The target is restriction endonuclease subunit R from Bacteroidota.

Target sequence: MLKLSFPNYEFRLKKINQKRFIFDDIRKKYIELTPEEWVRQNCLRFLEKEKKFKKALISVEKKIQLNNTTKRFDILAHDINGNCILLVECKAPNIRISQKSFDQILSYNNVINAKYLMVTNGIIHYYCKVNKDQNKIDFLKEIPTNK

Starting minibinder sequence: MSEEGLREQAYRLTAGNPEFRRFLRAMNELHPIVVELFENGGRLTPELEEAFRRFLEKYPELKGYVEGILKYGKEQAEMQQ

Predicted complex (target, then binder):
């Protein structure tokens, strides 16, 4: 597995018909292990272990309506009151993060309205806060730990 | 908001924002250095130290970000005893 810019985490892996699968603790099932899924699973551990987001308040690869189209976000974390706190976009490690990546997550966030955004390819992690009053993105050193 | 309004807002937040462009450029320059660090088990070599130093000479505002990356690298190196 490619080494990612996260702490090391333990995962449940298995092989079926020469394809590797990883157990997703949120969706409670084995998912085919692709480079992007590797990033997503490591990011989920990071949010739980390092940033103290509760697994029960995390949604993975759920559908949303954007005008007349249906899109699917990667990771969304809520607080206990149902407010959207963090929206994450995951890319495979060989994908360089570009303006297009941010256009995508910003379009999702017009509907979701999360306080913080994260874009990651597992090597470089962008942490952002959308400052609507100033019509700008504030890049952060880290997302705040969920209390 | 219309689709055109959403695109204009996204532009102003991204390509139309010099701070965004500088940050994206910095992170793309940092990417290969980080790849090398973690392929080395999170351990700094003199060459990696020099690469990070040169990066921070160009982008001093990212010192805290680089320190976070190095923290994860050190944690990985310590687990590989």
């Amino acid at each position: 597995m490619l080494k990612l810019s996260f702490p090391n985490y333990e995962f449940r892996l298995k092989k079926i018909n020469q394809k590797r699968f990883i157990f997703d603790d949120i969706r409670k099932k084995y998912i085919e292990l692709t480079p992007e899924e590797w990033v997503r699973q490591n990011c989920l551990r990071f949010l739980e272990k390092e940033k103290k987001f509760k697994k029960a308040l995390i949604s993975v690869e759920k559908k949303i309506q954007l005008n007349n189209t249906t899109k699917r976000f990667d990771i969304l974390a809520h607080d206990i009151n149902g407010n959207c706190i963090l929206l994450v976009e995951c890319k495979a490690p060989n994908i360089r993060i570009s303006q297009k990546s941010f256009d995508q997550i910003l379009s999702y966030n017009n509907v979701i309205n999360a306080k913080y955004l994260m874009v990651t390819n597992g090597i470089i992690h962008y942490y952002c806060k959308v400052n609507k009053d100033q019509n700008k993105i504030d890049f952060l050193k880290e997302i705040p730990t969920n209390k | 908001m219309s689709e055109e309004g959403l695109r204009e807002q996204a532009y102003r937040l991204t390509a139309g924002n010099p701070e965004f462009r500088r940050f994206l450029r910095a992170m793309n320059e940092l990417h290969p250095i980080v790849v090398e660090l973690f392929e080395n088990g999170g351990r700094l070599t003199p060459e990696l130290e020099e690469a990070f130093r040169r990066f921070l000479e160009k982008y001093p505002e990212l010192k805290g970000y680089v320190e976070g990356i190095l923290k994860y690298g050190k944690e990985q190196a310590e687990m590989q005893q």

The structures here are computed, and every binding effect is a prediction drawn from them, not a measurement.

## Glu39→Asp

Glu39→Asp shortens an acidic side chain on binder helix 2 that has no stable contact with the target. Modeling suggests that the variant retains the affinity of the starting design, which stays the reference. Asp39 is equally unengaged, which probably explains the tolerance, although binder Phe38 loses contact with target Lys3.

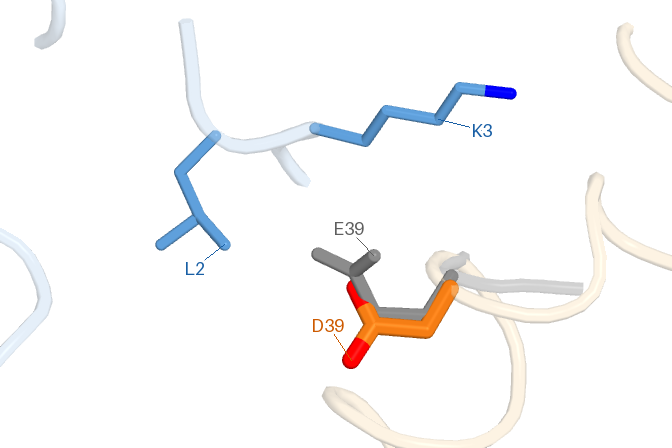
Glu39→Asp, with the old side chain in gray, the new one in orange, and target Leu2 and Lys3 in blue. Each close-up shows one of several predicted models, with close polar atoms joined by dashes; the text follows the consensus of the predictions, so the two can differ.

## Val34→Glu

Binder Val34, on helix 2, rests against target Ile123. The short version for Val34→Glu: likely much worse binding. The variant cannot be placed reliably on the target, so its contacts are unknown. A plausible cause is the cost of burying a charge against a hydrophobic side chain. Valine stays.

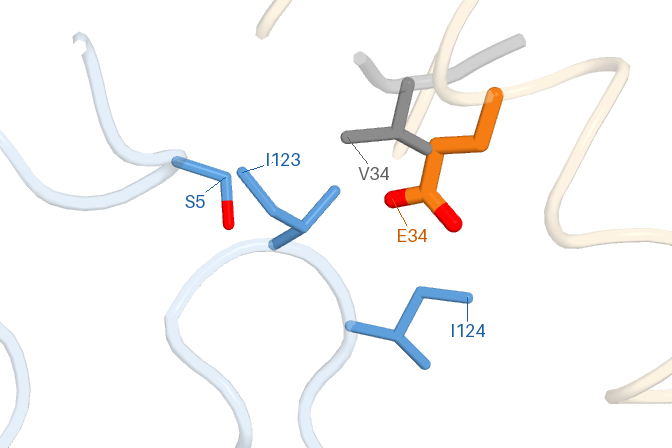
Val34→Glu, shown with target Ser5, Ile123 and Ile124.

## Gln9→Tyr

Gln9, on binder helix 1, only grazes target Asn110 and Asn135. If Gln9→Tyr is introduced, binding is predicted to stay about the same. The ring brushes target Leu106 and Val130, apparently burying too little surface to matter, while binder Ala10 settles against target Asp103. The reference is unchanged.

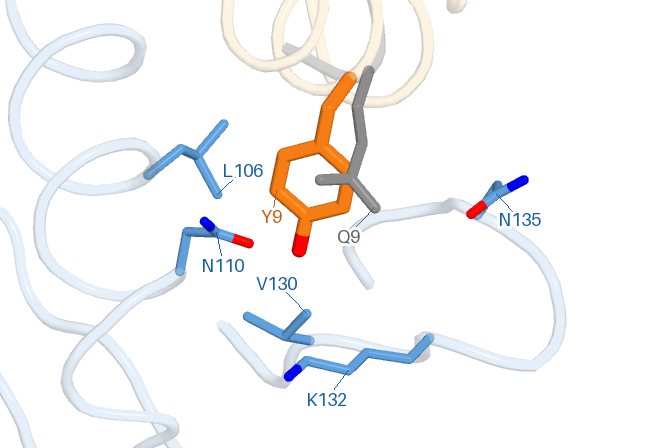
Gln9→Tyr, shown with target Leu106, Asn110, Val130 and Asn135.

## Asn17→Glu

Asn17, in the loop after binder helix 1, lightly touches target Ile137. If Asn17→Glu is made, the binder is expected to bind about equally well. Glu17 finds no lasting partner, suggesting that this side chain contributes little. Elsewhere, binder Met1 gains a backbone hydrogen bond with target Asn67, and binder Leu6 reaches target Leu66 and Ser107. The substitution is not kept.

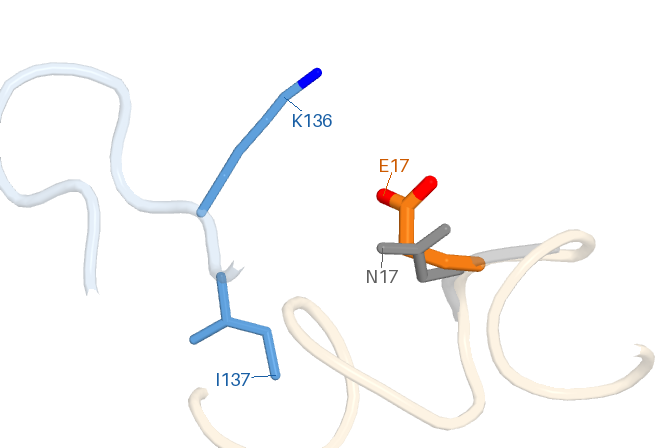
Asn17→Glu, shown with target Lys136 and Ile137.

## Arg12→Gln

Arg12→Gln removes a positive charge from binder helix 1, where arginine skims target Asn135. Modeling suggests that affinity is essentially retained. Glutamine makes the same marginal contact, so the charge seems dispensable. The reference stands.

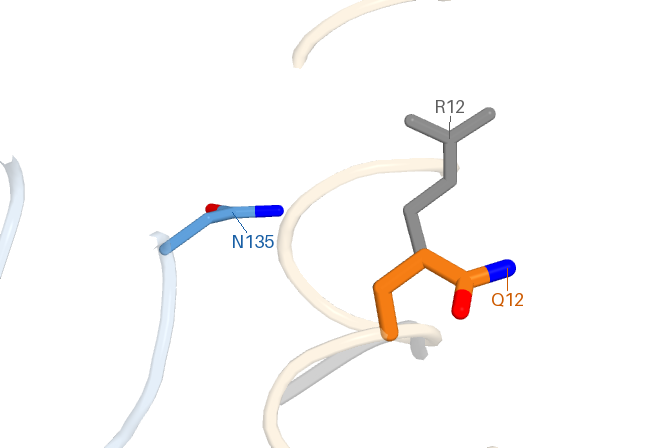
Arg12→Gln, shown with target Asn135.

## Asn28→Asp

Asn28, on binder helix 2, has faint contacts with target Arg96, Ile97 and Tyr126. The short version for Asn28→Asp: likely no change.

Asp28 lies against target Arg96 and forms a salt bridge with it, while binder Ala15 and Gln76 pick up target Gln99 and Pro7, respectively. However, binder Glu75 approaches the like-charged target Glu50, and binder Phe38 and Tyr72 lose target Lys3 and Phe6. These shifts may cancel out. Asparagine stays.

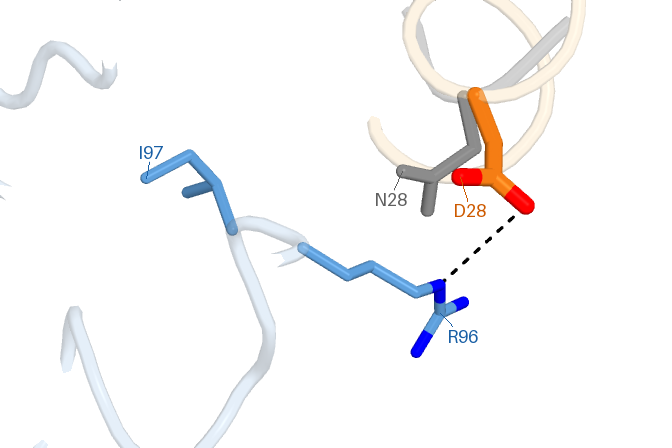
Asn28→Asp, shown with target Arg96 and Ile97.

## Asn28→Phe

Asn28→Phe replaces the same lightly engaged binder amide with an aromatic ring. If it is introduced, binding is predicted to weaken. Phe28 leans on target Arg96 and makes a backbone hydrogen bond with it, so the contacts alone do not explain the loss. Since aspartate is tolerated, the site may prefer a small polar residue. The variant is set aside.

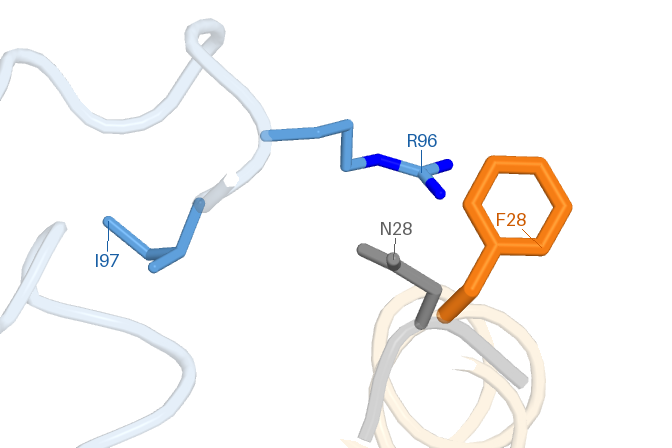
Asn28→Phe, shown with target Arg96 and Ile97.

## Arg12→Asp

Arg12→Asp reverses the charge where binder helix 1 grazes target Asn135. With this substitution, the binder is expected to bind about equally well. Asp12 has no persistent target contact. Positive, neutral and negative residues all fare alike here, which suggests a peripheral position. The reference keeps arginine.

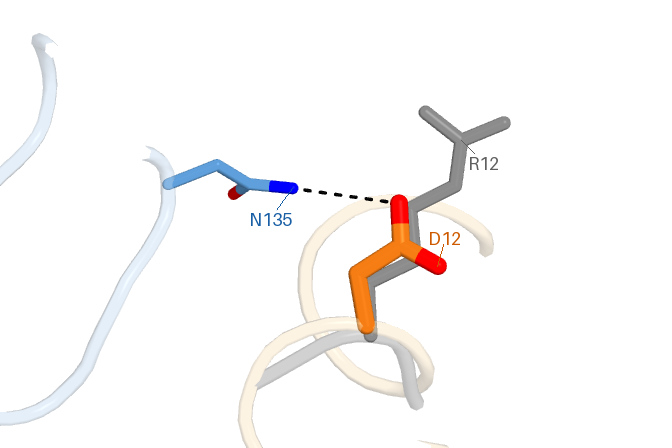
Arg12→Asp, shown with target Asn135.

## His31→Met

His31, on binder helix 2, sits against target Ile123 and Ile124. Modeling suggests that the binder retains its affinity upon His31→Met. Methionine covers the same isoleucines, so filling this space may matter more than the imidazole's chemistry. Binder Gln76 gains a hydrogen bond to target Asn8, while binder Phe38 loses target Lys3. Histidine stays.

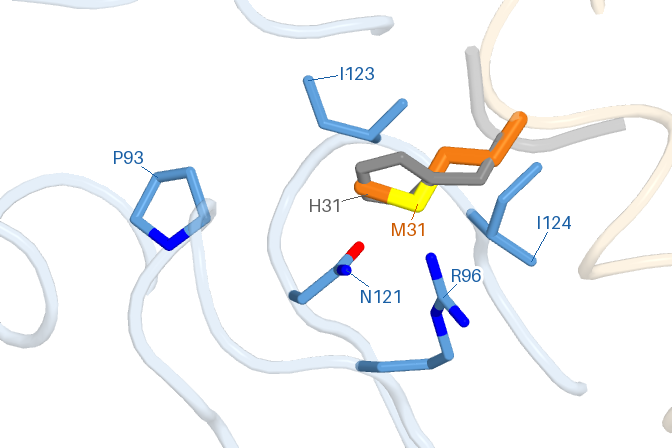
His31→Met, shown with target Pro93, Arg96, Asn121, Ile123 and Ile124.

## Gln9→Val

Gln9→Val puts a small branched side chain on binder helix 1, where glutamine just reaches target Asn110 and Asn135. In short: likely no change in binding. Valine keeps only a glancing contact with Asn135 and, like tyrosine, seems to engage too little to count. It is not carried forward.

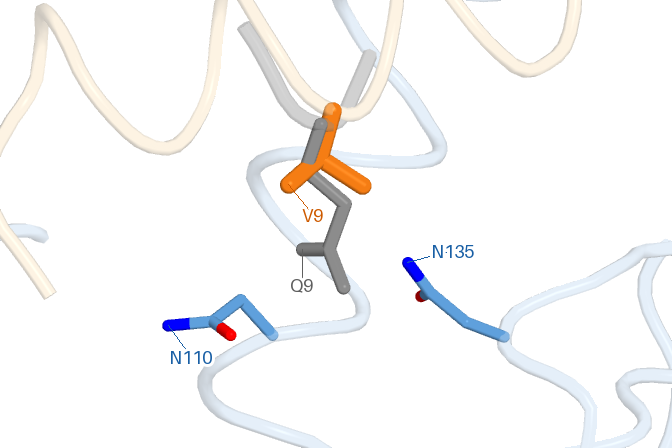
Gln9→Val, shown with target Asn110 and Asn135.

## Phe38→Pro

Phe38, on binder helix 2, lies across target Lys3, Leu4 and Ser5. If Phe38→Pro is introduced, binding is predicted to weaken. Proline merely brushes Lys3. Binder Val34 gains target Ile124, but binder Tyr72 loses target Phe6. Removing the ring probably uncovers the target's N-terminal loop, and proline, lacking a backbone NH, may also distort the helix. Phenylalanine stays.

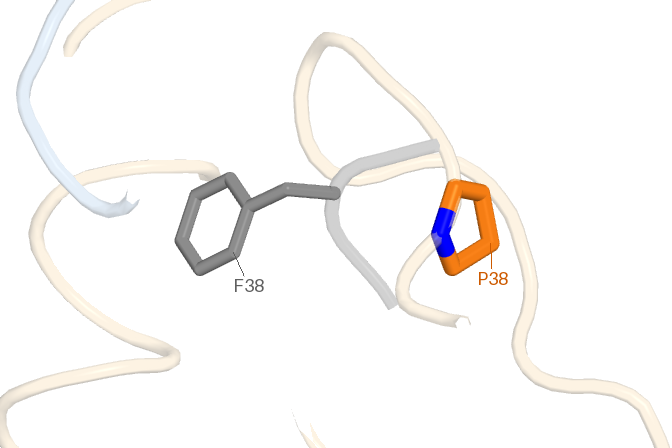
Phe38→Pro, with the old binder overlaid on the new pose and no target residue near enough to draw.

## Phe20→Gln

Phe20, on binder helix 2, nestles against target Phe102 and Phe139. If Phe20→Gln is made, the binder is expected to bind worse. Glutamine still meets Phe139 and hydrogen-bonds to the backbone of target Ile137, but gives up Phe102.

Binder Leu24 also loses target Ser98, while binder Arg7 gains target Asp103 and binder Ala10 gains target Asp103 and Leu106. The new contacts apparently cannot replace a ring in an aromatic cluster. The reference stands.

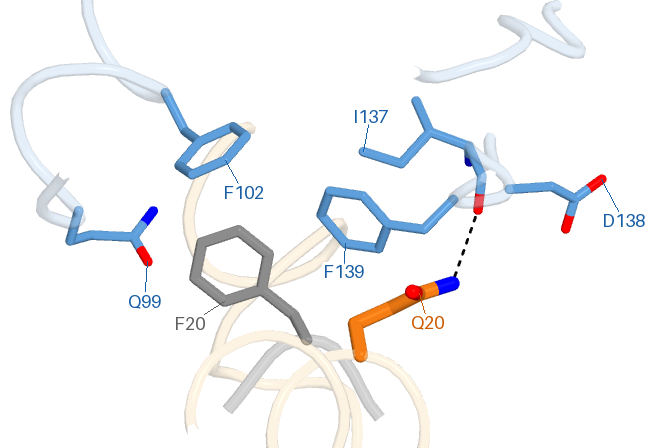
Phe20→Gln, shown with target Phe102, Ile137 and Phe139.

## Leu6→Asp

Leu6, on binder helix 1, rests on target Asn110. Modeling suggests that affinity holds upon Leu6→Asp. Aspartate hydrogen-bonds to Asn110, while binder Tyr72 loses target Phe6. The partner here is polar, which may be why a carboxylate is tolerated at binder position 6 but not at 34. Leucine stays.

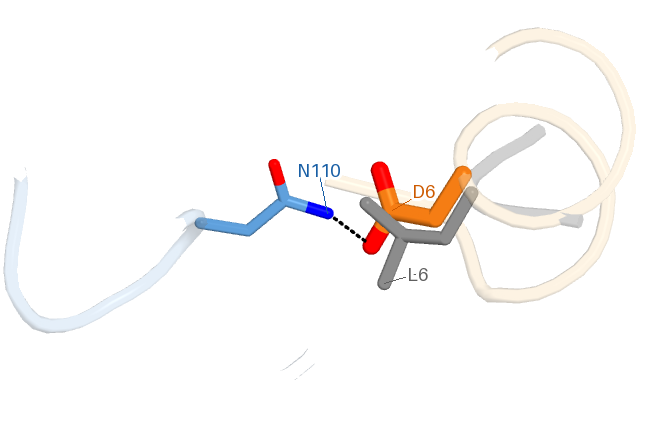
Leu6→Asp, shown with target Asn110.

## Glu39→Asn

Glu39→Asn neutralizes a residue on binder helix 2 that has no regular target partner. The short version: likely no change in binding. Asparagine finds no partner either, so neither length nor charge appears important here. The reference is unchanged.

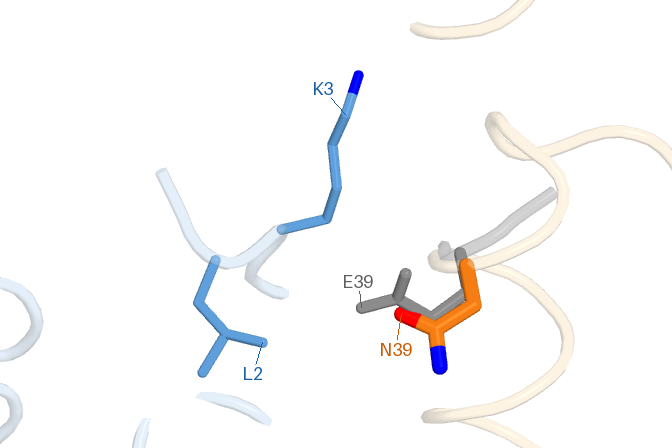
Glu39→Asn, shown with target Leu2 and Lys3.

## Val35→Ile

Val35, on binder helix 2, contacts target Ile123. If Val35→Ile is introduced, binding is predicted to improve. Isoleucine keeps the same partner, and binder Asn28 gains a hydrogen bond to the backbone of target Ile97. The extra carbon may fill the hydrophobic contact more snugly and help seat the helix. This variant becomes the reference.

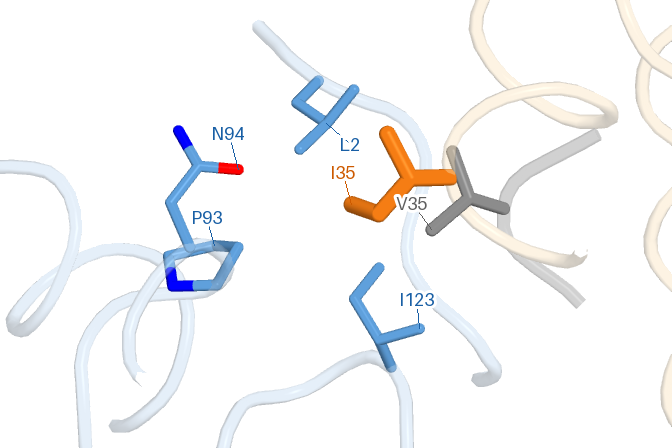
Val35→Ile, shown with target Leu2, Pro93, Asn94 and Ile123.

## Ala10→Ile

Ala10, on binder helix 1, scarcely reaches target Asp103 and Leu106. If Ala10→Ile is made, the binder is expected to bind better than the Ile35 reference. Isoleucine fits against target Asp103, Leu106 and Ser107, and binder Phe20 gains target Ile137. The larger side chain probably fills a gap along the target helix that alanine leaves open. The reference now carries both Ile10 and Ile35.

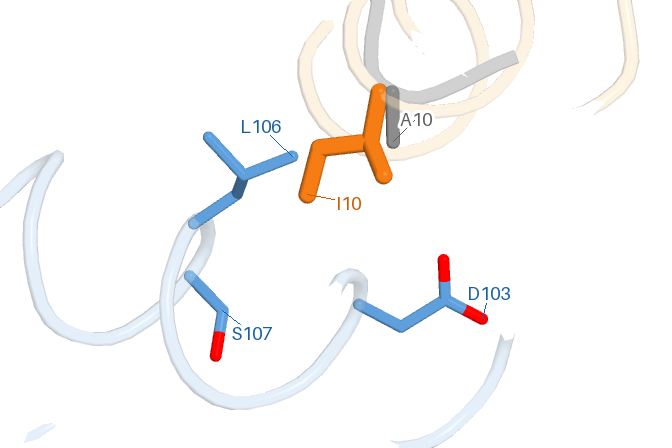
Ala10→Ile, shown with target Asp103, Leu106 and Ser107.

## Tyr72→Leu

Tyr72, on binder helix 4, spans target Ser5, Phe6 and Pro7. Modeling suggests that, upon Tyr72→Leu, the binder retains the reference's affinity. Leucine holds only Ser5, while binder His31 gains target Arg96. The ring's wider reach may add little, or the new contact may compensate. Tyrosine stays.

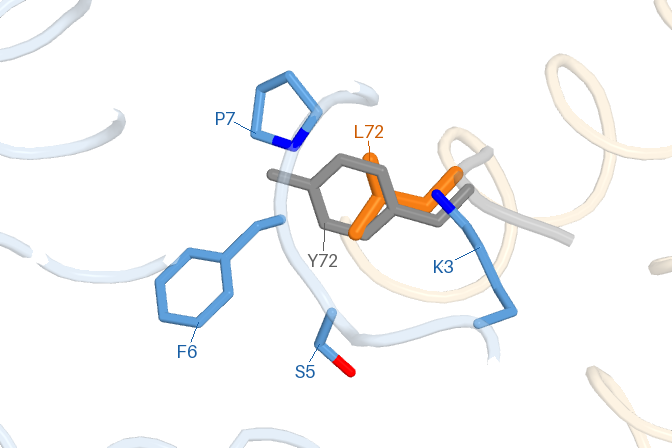
Tyr72→Leu, shown with target Lys3, Ser5, Phe6 and Pro7.

## What the predictions favor

The best design combines Val35→Ile and Ala10→Ile and is predicted to bind far better than the start.

Final sequence: MSEEGLREQIYRLTAGNPEFRRFLRAMNELHPIVIELFENGGRLTPELEEAFRRFLEKYPELKGYVEGILKYGKEQAEMQQ

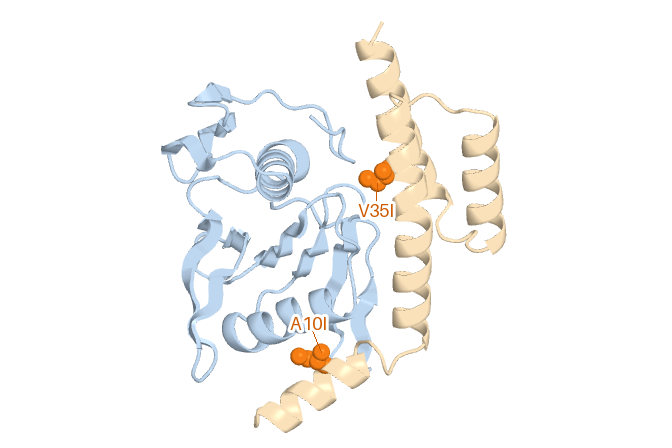
The final complex, with the target in pale blue, the binder in pale orange, and binder Ile10 and Ile35 as orange spheres.

The predictions favor a largely hydrophobic face on binder helix 2. Val34 and Ile35 supply branched nonpolar side chains to target Ile123, and Phe38 covers target Lys3 through Ser5. Binder Phe20 brings an aromatic ring to target Phe102, Ile137 and Phe139. On helix 1, position 10 does better with the bulk of isoleucine against the target helix around Leu106.

In the final model, binder Phe23, Leu24, Met27 and Leu30 extend this face over the patch around target Ile124 and Tyr126. Binder Glu19 forms a salt bridge with target Lys136, and binder Thr14 and Tyr65 hydrogen-bond to target Gln99 and the His125 backbone, respectively. No variant tests these positions.

Binder positions 6, 9, 12, 17 and 39 tolerate the substitutions tried, while 31 accepts methionine and 72 accepts leucine. The predictions argue against a negative charge at 34, proline at 38, a polar replacement for the ring at 20, and a bulky aromatic at 28, where small polar residues fare better. Overall, they favor preserving the hydrophobic contacts and modestly enlarging small nonpolar side chains that already face the target.